How does a small protein hold on to a surface where greasy side chains lie among amides and charges? That was the problem posed by this site on YigI, a bacterial medium/long-chain acyl-CoA thioesterase. Covering hydrocarbon is generally favorable, but a polar group covered along with it may lose its water and get nothing back.

The target sequence was: MTMDAVPIDVILEQLKIVYEEKMPFNKYLGLKIDSIKADKAVVRIDMRDDLIGNFEKNILHGGVISTILDFTGSVIAQIHIINEMKDAPLEKIVKRLTGMGTIDMRIDYMRPGKGSYFLATGHLLRLGHKVAVARTEFVNDSGELIAVGTSTYIVG

The starting design, an 86-residue minibinder, was: SKTPAERAEDLRLFYRVGENFQILLRDKDTNSPRFQAAVADIARLVRASPKAKKALENLNGFDYLLIGPIDPHYRKVHAILQKVFQ

Structure prediction before any mutation:
């Protein structure tokens, strides 16, 4: 049994439930998937007092930013894995997805995290059989660039 | 090989399958009218379309393998849908 019979966007809509409701840390953060398509993912976090990072009011914690960018990069890699392996047995696809882990991550913080909500997006720089590399961007509700990330994942 | 109209019809079918499946995954009360209506709609779609049946089998199989080990409701939905496929 393979994913080949299913349009990828239908598969990705099912993954929204997993990402938002079945991953405890995502649920704890209130992380939402604004959009997930074959070529794009948009991850959202709403500002709240629990996420404030320093004594300056309404500035999002840098650790929350890095967590969202780490997750966003992993989602982008998972989308590409599903699309590339659509002819593979479901068991192999699932094993590759569940075996993922973050190896390394660099975040550059460009501006204070001020805003009512924030969006993360990105794209894949490389998908190898063992390693994936993603580039990510984090913006506020005014479209200002808050941070950028480069992440490396084990995928095999 | 498909016309634009046939592709659009296939997409509507696949999204309807996906929407009903999401209702099943989110509604933990399998006796609710909404859950039962979604099962009935899925049964009609699967009976009328080999494409819909294959799509749902793949979606159900994927979610069962991915989340079934940690979520009893996904296992329950998987069992319900296996009866629909018979």
């Amino acid at each position: 049994m393979t994913m080949d019979a299913v349009p990828i966007d239908v598969i990705l809509e099912q993954l929204k439930i997993v990402y938002e409701e079945k991953m405890p840390f995502n649920k704890y953060l209130g992380l939402k998937i604004d959009s997930i398509k074959a070529d794009k993912a948009v991850v959202r976090i709403d500002m709240r007092d629990d996420l404030i990072g320093n004594f300056e009011k309404n500035i999002l914690h840098g650790g929350v930013i890095s967590t969202i960018l780490d997750f966003t990069g992993s989602v982008i890699a998972q989308i590409h894995i599903i699309n590339e392996m659509k002819d593979a047995p479901l068991e192999k696809i699932v094993k590759r997805l569940t075996g993922m882990g973050t190896i390394d991550m660099r975040i550059d913080y460009m501006r204070p995290g001020k805003g009512s909500y924030f969006l993360a997006t990105g794209h894949l720089l490389r998908l190898g059989h063992k390693v994936a590399v993603a580039r990510t961007e984090f913006v506020n509700d005014s479209g200002e660039l808050i941070a950028v990330g480069t992440s490396t994942y084990i995928v095999g | 090989s498909k016309t634009p109209a046939e592709r659009a019809e296939d997409l509507r079918l696949f999204y309807r399958v996906g929407e009903n499946f999401q209702i099943l995954l989110r509604d933990k009360d399998t006796n609710s009218p909404r859950f039962q209506a979604a099962v009935a709609d899925i049964a009609r779609l699967v009976r009328a379309s080999p494409k819909a049946k294959k799509a749902l089998e793949n979606l159900n199989g994927f979610d069962y393998l991915l989340i079934g080990p940690i979520d009893p409701h996904y296992r329950k939905v998987h069992a319900i849908l296996q009866k629909v496929f018979q």

Every structure and outcome here was computed, by predicting the complex and assessing its interface, and none was measured.

In the starting model, binder helix 1 lay along the target from P7 to E21. Helix 3 met the target's N-terminal region and a hydrophobic surface including L15, V94 and L97. Each candidate was compared with the parent sequence, meaning the best design up to that point.

Owing to Q22R/K54N, the complex was predicted to strengthen. In binder helix 1, Q22 had touched target I17 and hydrogen-bonded to the backbone of E13. Arginine gave up that bond but lay across E13, Q14 and I17, perhaps helped by its length and the nearby negative charge. In helix 3, N54 only grazed target A5, where lysine had rested. Both substitutions were carried forward, their separate contributions unknown.

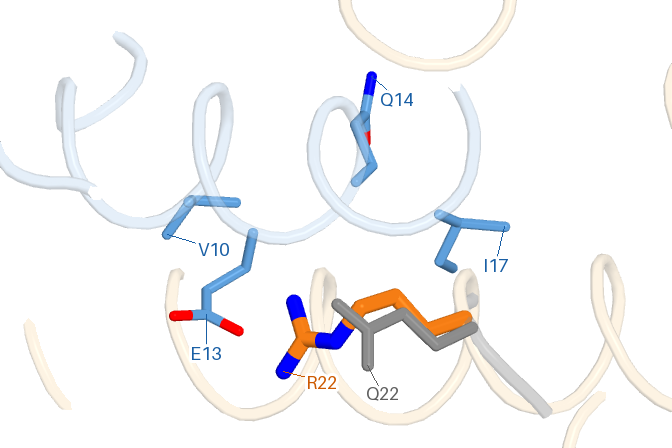
Q22R is shown beside target E13, Q14 and I17, with the old side chain gray, the new one orange and target residues blue. Here and below, any dashes link polar atoms that lie close in one sampled model; the discussion ignores those that don't recur across predictions.

Carrying F14V/D71V, the modelled complex appeared far less stable than that of the parent sequence. Binder F14 in helix 1 had covered target P7, and the binder's loop residue D71 had formed a salt bridge with target K22. The candidate could not be placed reliably, so I could only infer that the shorter side chain, the missing charge or both were costly.

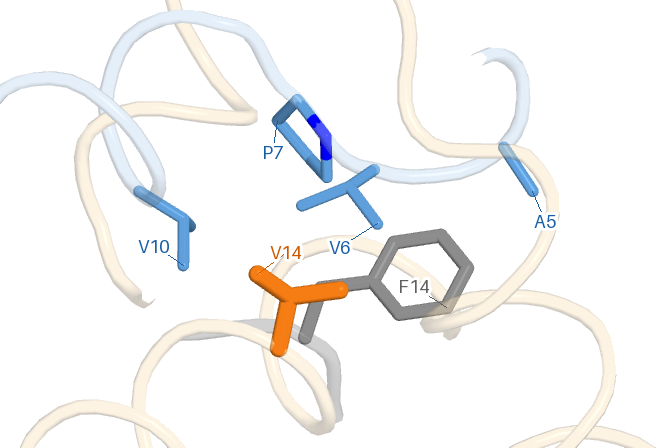
F14V is shown near target P7 and V10, with the variant laid onto the parent's pose.

So, L59F/L65F versus the parent sequence: predicted binding was much weaker. In helix 3, L59 had nestled among target V6, V10, I11 and Q14, while L65 met target L90, E91 and V94. No trustworthy arrangement emerged for the phenylalanines. Both were still hydrophobic, which suggested that at least one rigid ring was too bulky for its place.

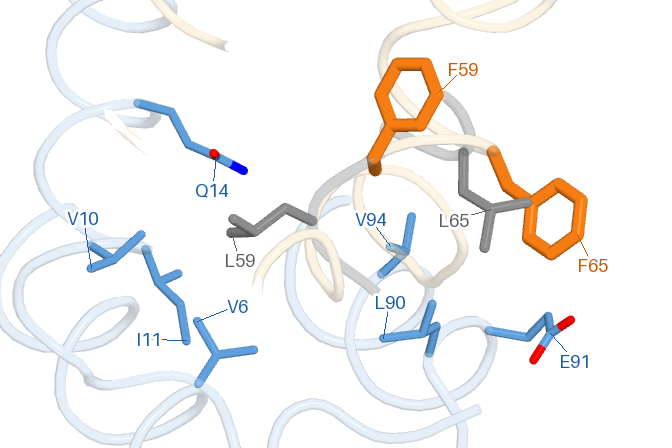
L59F/L65F is superimposed on the parent's pose, near target V10, I11, L90 and V94.

The computed grip of the L59T/D63N candidate loosened sharply. Binder T59 merely brushed target V6 and V10, giving up the leucine's broad contact. Further along helix 3, N63 still hydrogen-bonded to target Q14, as aspartate had, though it no longer packed against it. The likelier cost was putting a small, polar threonine against a largely oily patch.

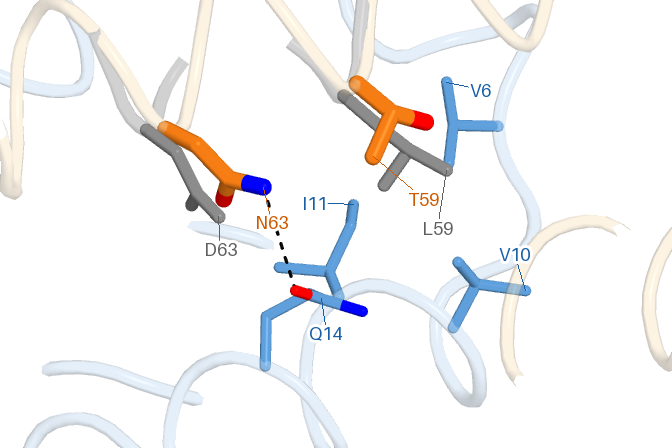
L59T/D63N is shown with target V6, V10, I11 and Q14.

According to the prediction, Y15H/H78Y bound the target worse than the parent sequence. In helix 1, H15 kept the tyrosine's hydrogen bond to target D9 and its contact with D9 and V10. Binder position 78, in helix 4, had no consistent target partner before or after. The contacts did not explain this loss.

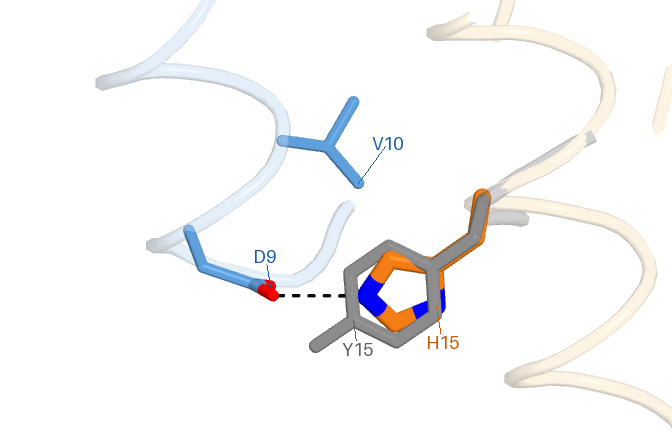
Y15H is shown beside target D9 and V10.

Versus the parent sequence, L11K/L66W was predicted to bind about equally well. In helix 3, L66 had touched target V94, and tryptophan also reached L15, V18 and L97. However, binder L59 lost target V10 and I11, and binder F62 lost target L15, so the large ring may simply have traded contacts with its neighbors. In helix 1, K11 lost a glancing touch on target P7. Neither substitution was kept.

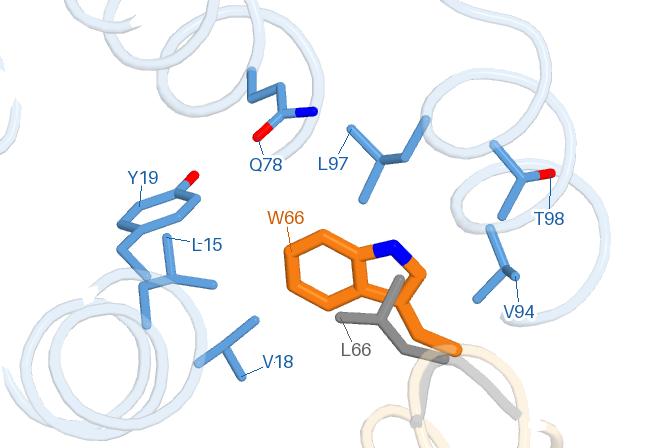
L66W is shown among target L15, V18, V94 and L97.

With F62Y/L66M, the predicted complex weakened greatly. Binder F62 in helix 3 had sat among target M3, L15, V94 and L97, with binder L66 alongside on V94. The candidate had no dependable docked position. A tyrosine hydroxyl might be expensive to bury in such nonpolar surroundings, although the flexible methionine could also have contributed.

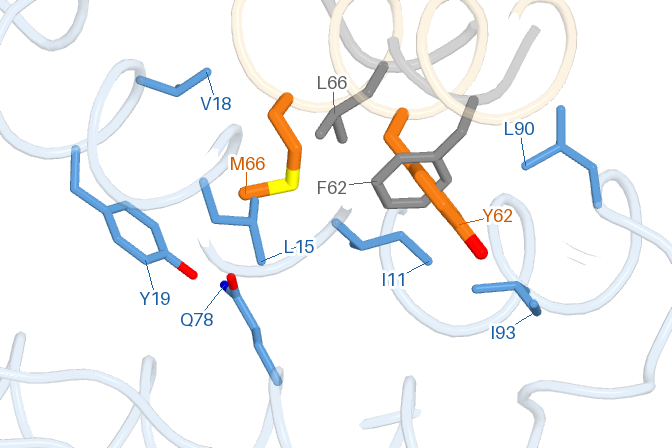
F62Y/L66M is shown near target I11, L15, V18 and L90.

Carrying N54E/D63L, the complex appeared more stable in the prediction than that of the parent sequence. In helix 3, E54 restored contact with target A5, while L63 stayed against target Q14 without the aspartate's hydrogen bond. Q14 instead gained backbone hydrogen bonds with binder G18 and R22, and contact with binder L25. Leucine may thus have freed that glutamine to engage helix 1. Both substitutions entered the parent sequence.

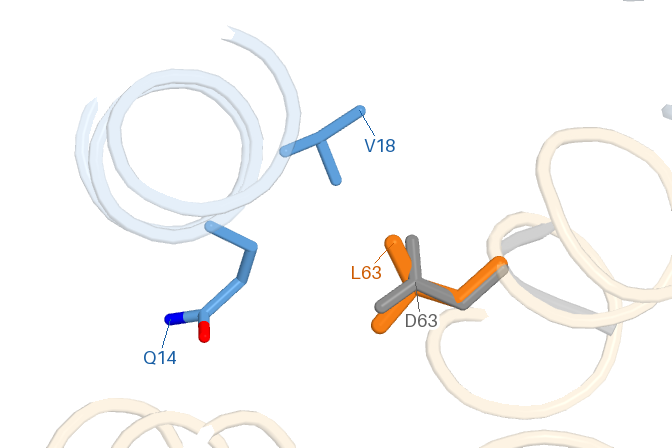
D63L is shown beside target Q14 and V18.

So, F62Y/L65Q against this new parent: the candidate was expected to bind far more weakly. Binder Y62 kept most of the phenylalanine's neighbors, exchanging target I11 for L90. Binder Q65 retained target V94 but lost the leucine's hold on L90 and E91. Both substitutions brought polar groups onto a mostly hydrophobic surface, plausibly shedding water without compensation.

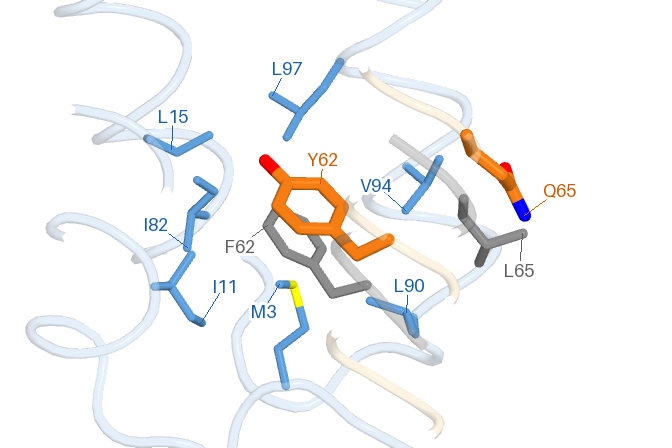
F62Y/L65Q is shown with target M3, L15, L90, V94 and L97.

The modelled grip of L66G/D71R on the target loosened drastically. Binder L66 had only skimmed target L15, V94, L97 and T98, while binder D71 paired with target K22. The new contacts were too uncertain to read. Glycine could have destabilized helix 3, and arginine would have put a positive charge beside that lysine.

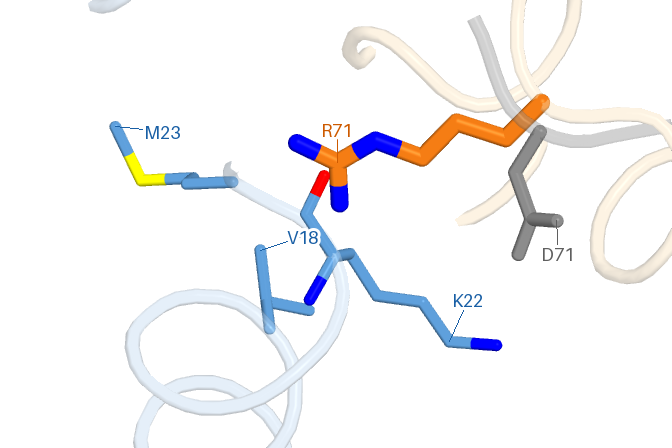
D71R is shown near target V18, K22 and M23, with the variant overlaid on the parent's pose.

According to the prediction, L63H/L66Y bound less well than the parent sequence. Binder Y66 spread over target L15, V18, M23, V94, L97 and T98 and hydrogen-bonded to Q78. Binder H63 hydrogen-bonded to target Q14, which lost its backbone bonds with binder G18 and R22. This fitted the idea that a polar residue at 63 competed with helix 1, though the tyrosine's effect could not be separated.

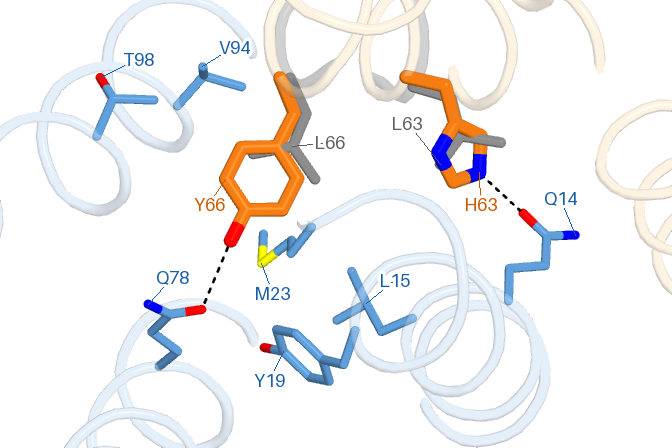
L63H/L66Y is shown with target Q14, L15, M23, Q78 and V94.

Versus the parent sequence, N58R/F62P was computed to bind worse. In helix 3, N58 had held target M1 and T2, whereas arginine bonded to the backbone of M3 and D4 and touched M3 and V6. Binder P62 met only target L90, abandoning the ring's hydrophobic cluster. The whole binder shifted, and its K2 formed a salt bridge with target D4. Proline may have distorted the helix as well as removing the ring.

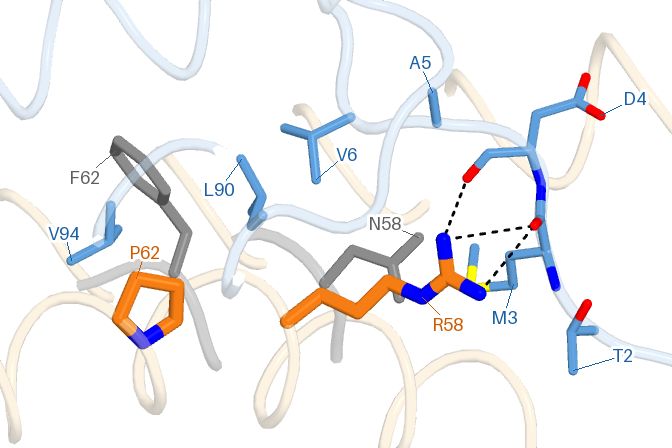
N58R/F62P is shown near target T2, M3, D4 and L90.

Owing to L25I/F62M, the complex was expected to weaken substantially. In helix 1, I25 kept target I17 and a backbone hydrogen bond with K22, but let go of Q14. Binder M62 retained target M3 and I11 and gained L90, while losing L15, V94 and L97. Hydrophobicity alone seemed insufficient at 62, since a slender chain could not cover what a flat ring had.

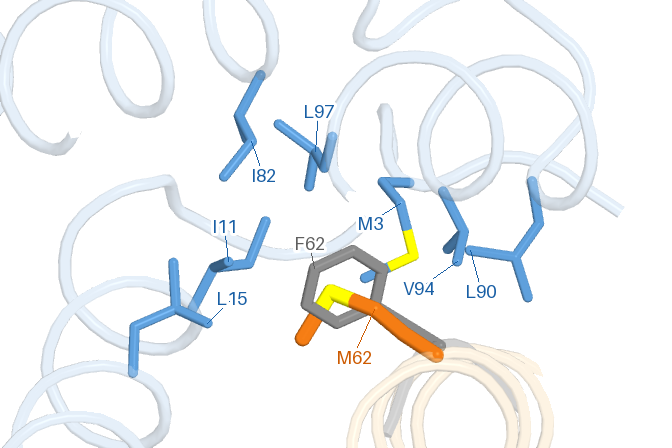
F62M is shown among target M3, I11, L15, L90 and V94.

Carrying F14I/L56A, the modelled complex appeared more stable than that of the parent sequence. Binder I14 rested on target P7 as phenylalanine had, and neighboring binder Y15 gained contact with target P7 and D9, including a hydrogen bond to D9. Isoleucine perhaps left the tyrosine more room. Position 56 in helix 3 made no lasting target contact either way, so any effect there was probably indirect. Both substitutions were kept.

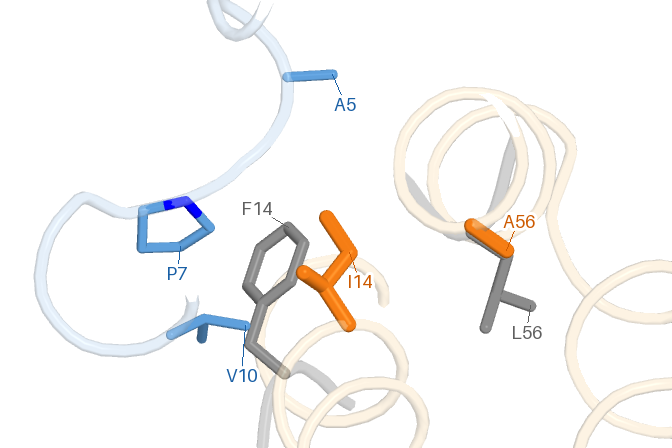
F14I/L56A is shown with target A5, P7 and V10.

So, F62K/I67V versus the parent sequence: the candidate's predicted binding was far weaker. Binder K62 touched target I11 and L90 in place of M3, L15, V94 and L97, and binder N58 lost target M1 and T2. In helix 3, V67 still met target V18, as isoleucine had. That made the charge on a hydrophobic surface the more probable cause.

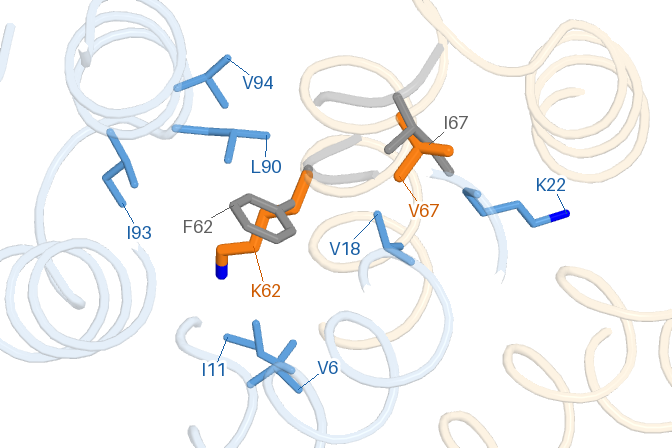
F62K/I67V is shown near target I11, V18, L90 and V94.

The best design overall was therefore the F14I/L56A candidate, which differed from the start by F14I/Q22R/K54E/L56A/D63L. It ranked far above the starting design, and its interface was predicted with confidence.

Its sequence was: SKTPAERAEDLRLIYRVGENFRILLRDKDTNSPRFQAAVADIARLVRASPKAKEAAENLNGFLYLLIGPIDPHYRKVHAILQKVFQ

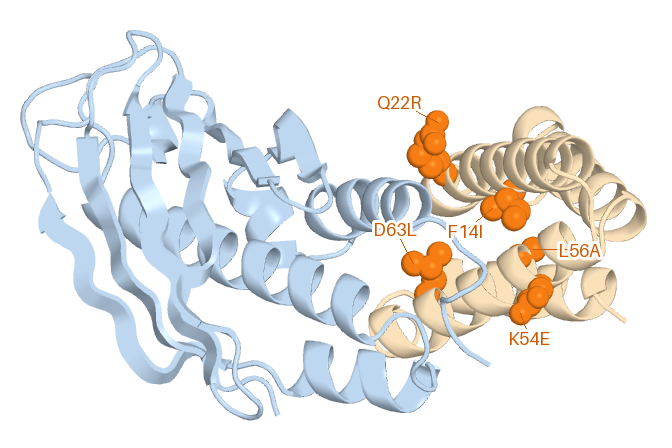
The whole final complex is shown with the target pale blue, the binder pale orange and the side chains that differ from the start as orange spheres.

What, then, did this target want from a binder? Substitutions always came in pairs, so preferences at single positions remained inferences. On helix 3, the predictions favored phenylalanine at 62, against target M3, L15, V94 and L97, flanked by leucines at 59 and 65. Every candidate that changed any of these fared worse. They also favored leucine at 63, leaving target Q14 available to the backbone of helix 1.

On helix 1, the favored combination had isoleucine at 14 over target P7, tyrosine at 15 beside target D9, and arginine at 22 and leucine at 25 along target I17. Elsewhere, it placed binder E54 and N58 against the target's N-terminus and kept the acidic binder D71 opposite target K22.

The predictions argued against polar groups at binder positions 59, 62 and 65, against proline or glycine in the contacting stretch of helix 3, and against losing the negative charge at 71. Larger rings at 66 touched more of the target, yet neither candidate carrying one was predicted to bind better.